# Reading the interface between a minibinder and the Crb2 BRCT domain

The binder covers a surface of helices and neighbouring loops on the BRCT domain of Crb2, a DNA repair protein from Schizosaccharomyces pombe. Nonpolar and charged side chains lie side by side there.

Target sequence: SNQLIFDDCVFAFSGPVHEDAYDRSALETVVQDHGGLVLDTGLRPLFNDPFKSKQKKLRHLKPQKRSKSWNQAFVVSDTFSRKVKYLEALAFNIPCVHPQFIKQCLKMNRVVDFSPYLL

Starting binder, 67 residues: SIEELKYVLRSVEAKADFVEERNPKARRTANQIREVVKSVKNDGYDISEDQQNKLARLIRKLWTFLQ

Modelled complex:
């Protein structure tokens, strides 16, 4: 059985720019198999929508009310050729990491320091 | 798209307000962010690579004030 190393983690995947850049479907499956939540609609479900909210100050992550809580969120992509999405992740304090981050976490059987994998 | 950029820029400004409110030492960085956002708006939301790079750098600096 798989260790649930991603039990408190959520992931949003972007790309690949080219289908050979990384196997997104395989990594989504591996993350889920290890307890992680995959957001297939991107980052926006994690935050209040400033266009739909009377409050202009959206400042912190709110748990998605589904089946479990989470403490960490990541955006995974082989590249951020669309710099606007990169700025969005930075504004929400969501690290944008290369897929190798996930592979290294699995190799070490724990969530490793994401800093070397920041895009 | 212009609508995606508008959303992102509002989110960036909200984060600058948030950090400045919690650490007044972030005021200069927050103001620099607001100035770049204003310049993008004045350019009709045609953000240049230099503007994007400057915002990214300033946002990273903004995070250092939350420690």
């Amino acid at each position: 059985s798989n260790q649930l190393i991603f039990d408190d983690c959520v992931f949003a995947f972007s790309g690949p720019v080219h289908e050979d850049a990384y196997d997104r479907s395989a990594l989504e499956t591996v993350v889920q198999d290890h307890g992680g939540l995959v957001l297939d609609t991107g980052l926006r479900p994690l935050f209040n929508d400033p266009f739909k909210s009377k409050q202009k100050k959206l400042r912190h992550l709110k748990p998605q009310k589904r089946s479990k809580s989470w403490n960490q969120a990541f955006v995974v992509s082989d590249t951020f050729s669309r710099k606007v999405k990169y700025l969005e992740a930075l504004a929400f304090n969501i690290p944008c990491v290369h897929p190798q981050f996930i592979k290294q976490c699995l190799k070490m059987n724990r969530v490793v320091d994401f800093s070397p994998y920041l895009l | 798209s212009i609508e995606e950029l508008k959303y992102v820029l509002r989110s960036v400004e909200a984060k600058a307000d948030f950090v400045e409110e919690r650490n007044p030492k972030a005021r200069r960085t927050a103001n620099q962010i607001r100035e770049v956002v204003k310049s993008v708006k004045n350019d009709g939301y045609d953000i240049s690579e230099d503007q994007q790079n400057k915002l990214a750098r300033l946002i990273r600096k903004l995070w250092t004030f939350l420690q």

All structures and outcomes here are computed predictions that have not been checked by experiment. Mutations always refer to the binder.

Variant 1. S11I, Q52F and I59L yield a binder predicted to grip the target far more firmly than the starting design, which has no reliably modelled binding position. In helix 1, binder Ile11 meets target Pro50, Phe51 and Phe92. In helix 3, binder Phe52 lies against target Phe80, Ser81, Arg82, Lys83 and Leu87, and binder Leu59 against target Leu90. Burying nonpolar surface probably helps, although no single mutation can be credited. All three are carried forward.

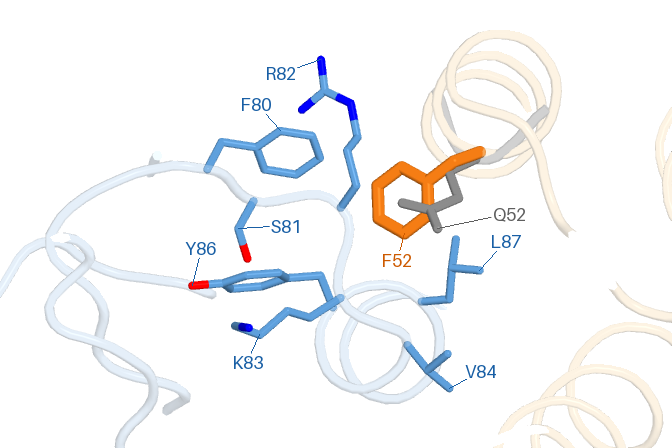
Q52F near target Phe80, Arg82 and Leu87, with the old binder overlaid on the new pose, the old side chain gray, the new one orange and target residues blue. Dashes in these pictures mark polar contacts in a single prediction; the description keeps to bonds found in a majority of the models.

Variant 2. With E4Y, V12W and F18D in helix 1, predicted binding is far worse. Binder Glu4 had rested on target Val84, close to the like-charged target Glu88, while binder Val12 and Phe18 only grazed the surface. Removing that repulsion might seem helpful, but the binder can no longer be placed reliably, so the cause is unclear. The mutations are dropped.

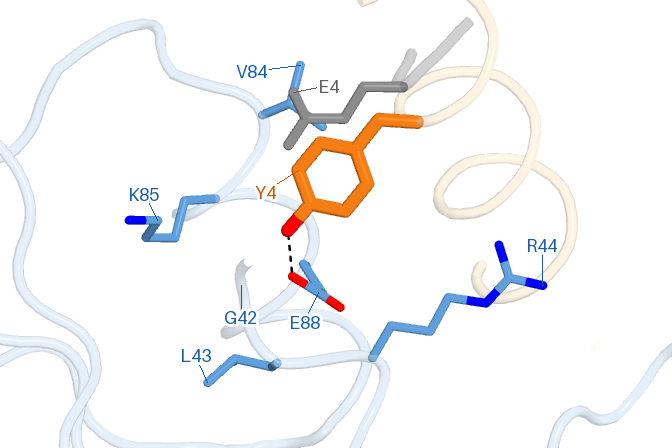
E4Y beside target Arg44, Val84 and Glu88.

Variant 3. With K15V, D17W and E49W, affinity is expected to stay about the same. Binder Val15 settles against target Leu58 and Ala91, and binder Trp17 reaches target Lys57. In helix 3, binder Trp49 still touches target Arg82 but cannot form the glutamate's salt bridge. Gains and losses may cancel, and variant 1 remains the best design so far.

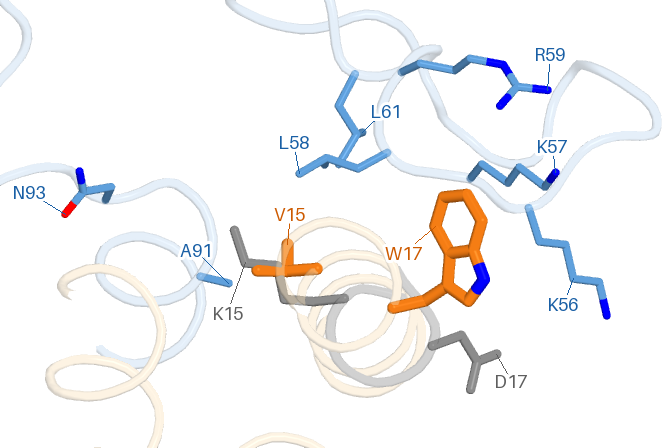
K15V and D17W with target Lys57, Leu58 and Ala91.

Variant 4. The binder is altered by A14W and K15I, and its modelled grip is essentially unchanged. Binder Ala14 touched only target Phe51, whereas tryptophan spreads from helix 1 across target Pro50, Phe51, Lys56, Lys57, His60 and Leu61. Binder position 15 stays marginal. Broader contact does not guarantee a better design, and neither mutation is kept.

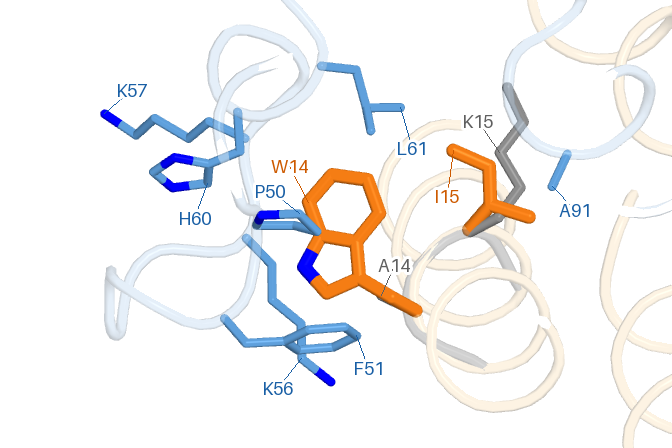
A14W and K15I among target Phe51, His60, Leu61 and Ala91.

Variant 5. Given Y7W, R10M and W63V, the binder is predicted to bind worse. In helix 1, binder Trp7 adds nonpolar contacts and a hydrogen bond to target Glu88, and binder Met10 meets target Pro50 and Phe51. In helix 3, binder Val63 hardly reaches target Asn93, on which the tryptophan rested. Losing most of that contact may outweigh the gains, and the set is discarded.

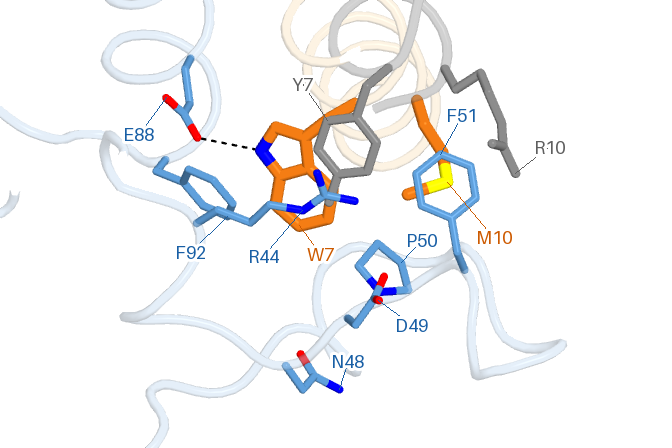
Y7W and R10M near target Arg44, Pro50, Phe51 and Glu88.

Variant 6. Together, E4M, V12F and A56F are predicted to disfavor binding. Binder Met4 removes the charge repulsion with target Glu88. Two small, lightly engaged side chains become rings: binder Phe12 meets target Leu87, Leu90 and Ala91, and binder Phe56 meets target Phe80 and Tyr86. The binder shifts, however, and its Leu5 and Val8 leave target Val84. The added bulk may prevent proper seating, and variant 1 stands.

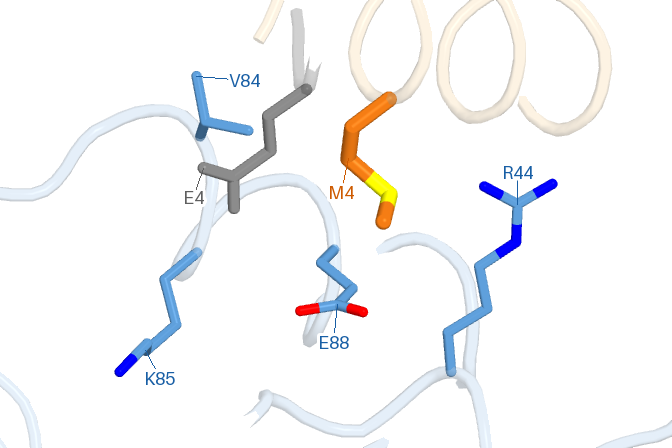
E4M beside target Arg44, Val84 and Glu88.

Variant 7. R10E, D46E and R60K give a binder expected to hold about as firmly as the best design so far. Binder position 10 trades target Phe51 for target Lys57, and loop position 46 still makes no lasting contact. Binder Lys60 stays on target Leu90 and adds hydrogen bonds to target Tyr86 and the Leu119 backbone. Such bonds compete with water, which may limit their value. Nothing is carried forward.

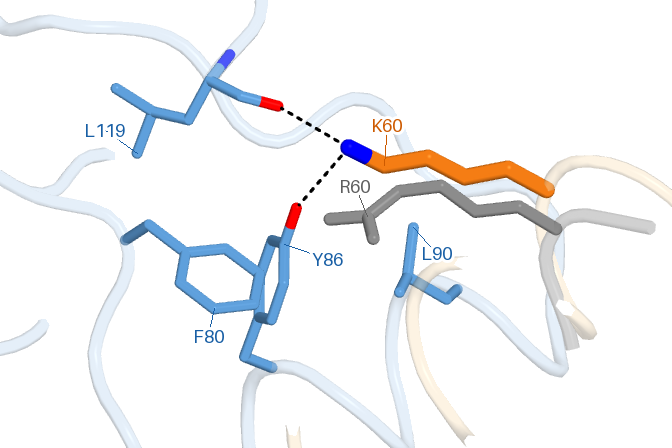
R60K with target Tyr86, Leu90 and Leu119.

Variant 8. For L5V with V8W, the computed interface binds far worse. Both original helix 1 residues lay on target Val84, and binder Val8 also touched target Leu87 and Glu88. No dependable binding position remains. Shortening one side chain while greatly enlarging its neighbour plausibly spoils a close fit, and both mutations are dropped.

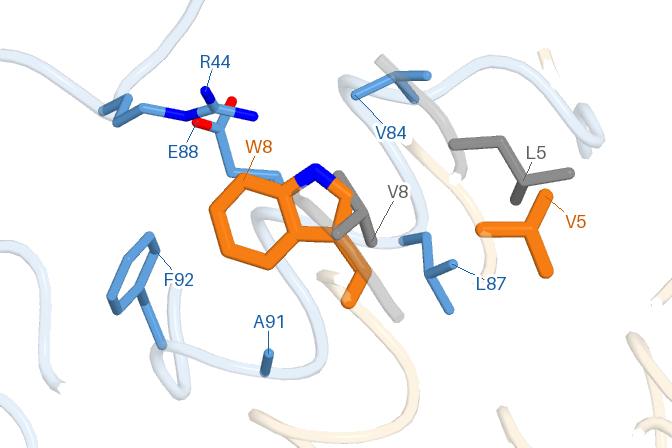
V8W and L5V near target Val84, Leu87 and Glu88.

Variant 9. With R10K, I11A and K15A, affinity is predicted to increase. Binder Lys10 keeps the contact with target Phe51, binder Ala11 retains only target Phe92, and binder Ala15 sits on target Ala91, which lysine merely brushed. In helix 3, binder Leu59 gains target Ala91, and binder Trp63 gains a hydrogen bond to the backbone of target Leu90. Smaller side chains on helix 1 may let both helices settle closer. This becomes the best design so far.

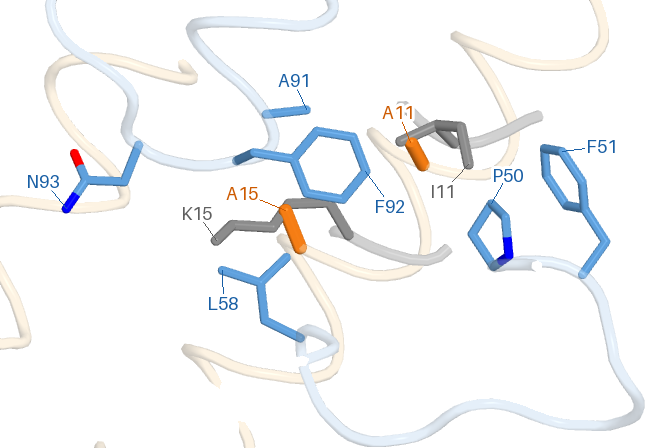
I11A and K15A facing target Phe51, Ala91 and Phe92.

Variant 10. The binder receives Y7D and V8W, and its predicted grip loosens. Binder Tyr7 covered target Arg44, Pro50 and Phe51, whereas aspartate makes only a backbone hydrogen bond to that arginine. Binder Trp8 keeps the valine's partners and adds target Lys83, but the binder moves and its Leu5 leaves target Val84. Either the lost ring or the new bulk could be responsible, and neither mutation is kept.

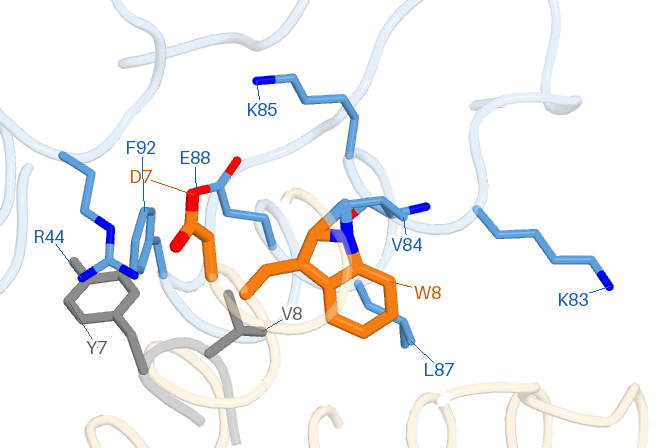
V8W and Y7D with target Arg44, Lys83, Val84 and Leu87.

Variant 11. If given E4L, R22Y and W63N, the binder is expected to bind much as before. Binder Leu4 stays on target Val84, and binder Tyr22 finds no steady partner. Binder Asn63 preserves the hydrogen bond to the backbone of target Leu90 and adds one to target Asn93, while losing target Ala91. These polar bonds may compensate for the missing ring in a way that valine's side chain could not. Variant 9 stands.

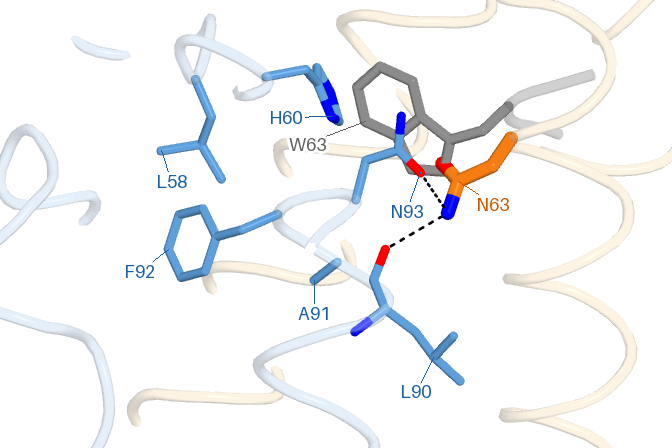
W63N beside target Leu90, Ala91 and Asn93.

Variant 12. V8H and F52M, both within the binding region, are predicted to disfavor binding. Binder His8 loses the valine's contact with target Leu87. Binder Met52 keeps target Arg82 and Leu87 but gives up target Phe80 and Lys83, and the whole binder shifts. A flexible chain may be a poor substitute for a flat ring here, though the histidine could share the blame. Both are discarded.

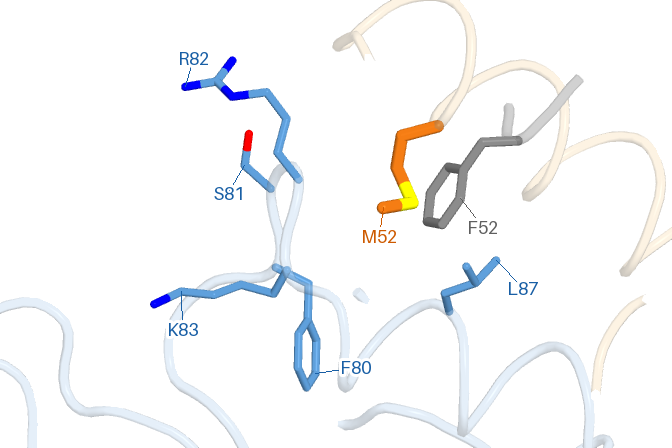
F52M among target Phe80, Arg82, Lys83 and Leu87.

Variant 13. V8N, A14H and L59I yield a binder modelled to grip about as firmly as variant 9. Binder Asn8 loses target Leu87 but forms a hydrogen bond to the backbone of target Val84. Binder His14 gains target Phe51, while binder Ile59 keeps target Leu90 and loses target Ala91. The binder repositions, and the exchanges appear to balance. None is retained.

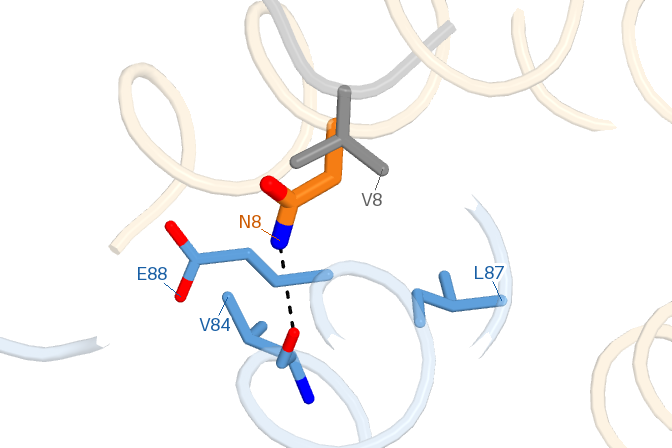
V8N against target Val84, Leu87 and Glu88.

Variant 14. With F18Y and E49D, predicted binding is little different. Binder Tyr18 reaches target His60, where phenylalanine had no steady contact. Binder Asp49 preserves the salt bridge to target Arg82, as suits a swap between acidic residues. Variant 9 remains the best design so far.

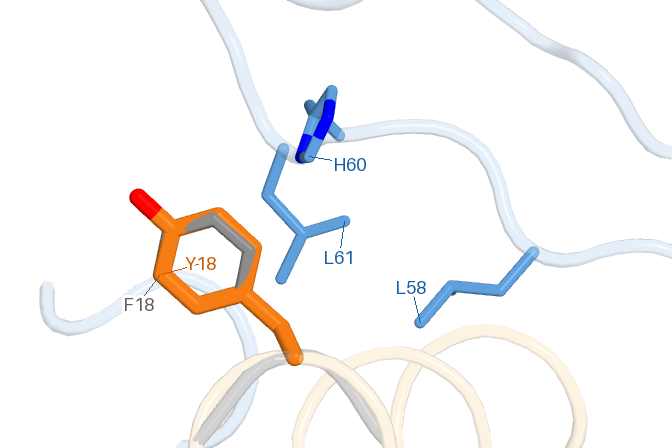
F18Y near target Leu58, His60 and Leu61, with the old binder overlaid on the new pose.

Variant 15. With V8M and F18I, affinity is expected to rise. Binder Met8 touches target Val84, Leu87 and Glu88 just as valine did, but its longer, flexible chain may fit them more closely. Binder Ile18 gains contact with target Lys56, and binder Glu49 moves its salt bridge from target Arg82 to target Lys83. The two mutations' contributions cannot be separated, and both are carried forward.

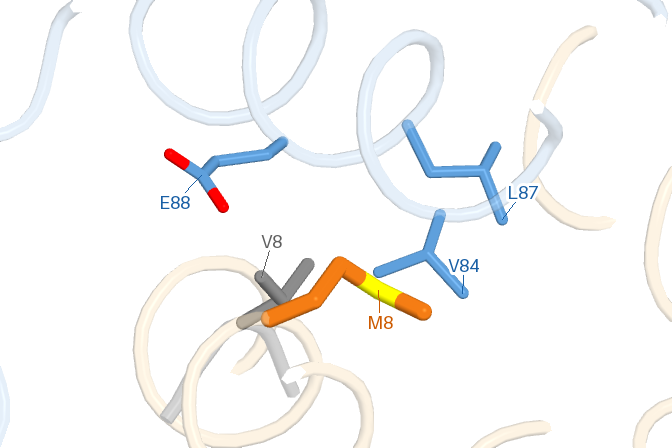
V8M against target Val84, Leu87 and Glu88.

Variant 16. The binder is altered by M8W and F52Q, and its computed grip loosens greatly. Binder Met8 and Phe52 both touched target Leu87, with the ring also meeting target Phe80, Lys83 and Tyr86. The complex now has no trustworthy arrangement. Crowding at position 8 and a polar amide at position 52 are both plausible causes. Neither mutation is kept.

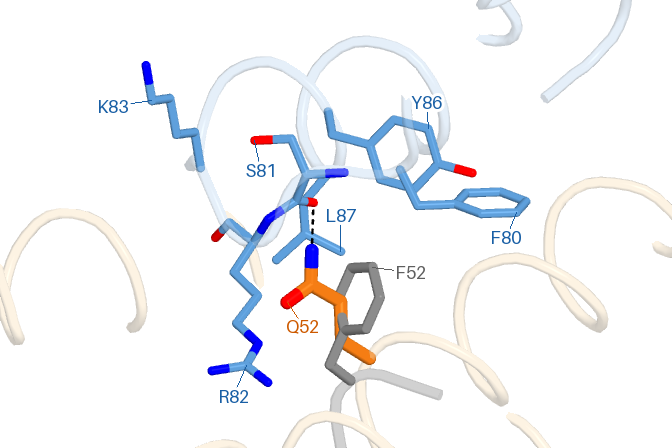
F52Q near target Phe80, Lys83, Tyr86 and Leu87.

The best design overall is variant 15, which differs from the start by V8M, R10K, S11A, K15A, F18I, Q52F and I59L. It is predicted to bind far better than the starting design, with moderate confidence in the modelled interface.

Final sequence: SIEELKYMLKAVEAAADIVEERNPKARRTANQIREVVKSVKNDGYDISEDQFNKLARLLRKLWTFLQ

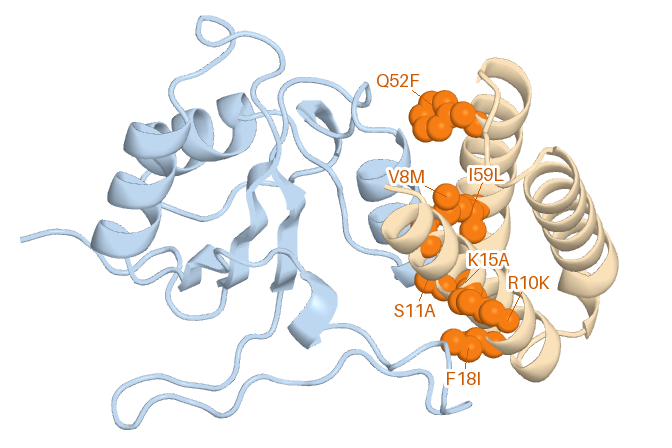
The final complex, with the target pale blue, the binder pale orange and side chains that differ from the start shown as orange spheres.

The predictions favor a binder that lays two helices over target Val84, Leu87, Leu90, Ala91 and Phe92. Because every variant combines mutations, preferences at single positions remain inferences. On binder helix 3, the favored set is an aromatic Phe52, aliphatic Leu55 and Leu59, and a residue at 63 that can donate a hydrogen bond to the target backbone. Binder Glu49 and Arg60 add polar contacts but appear replaceable.

On binder helix 1, the predictions favor Leu5, an aromatic Tyr7, a medium-sized nonpolar side chain at 8, and small residues at 11 and 15, with Lys10 and Ile18 touching a target loop. They argue against tryptophan at 8, large rings at 12 and loss of the ring at 7 or 52, each seen only in variants that fare worse. Added bulk seems most costly when it displaces the binder from the contacts it already has.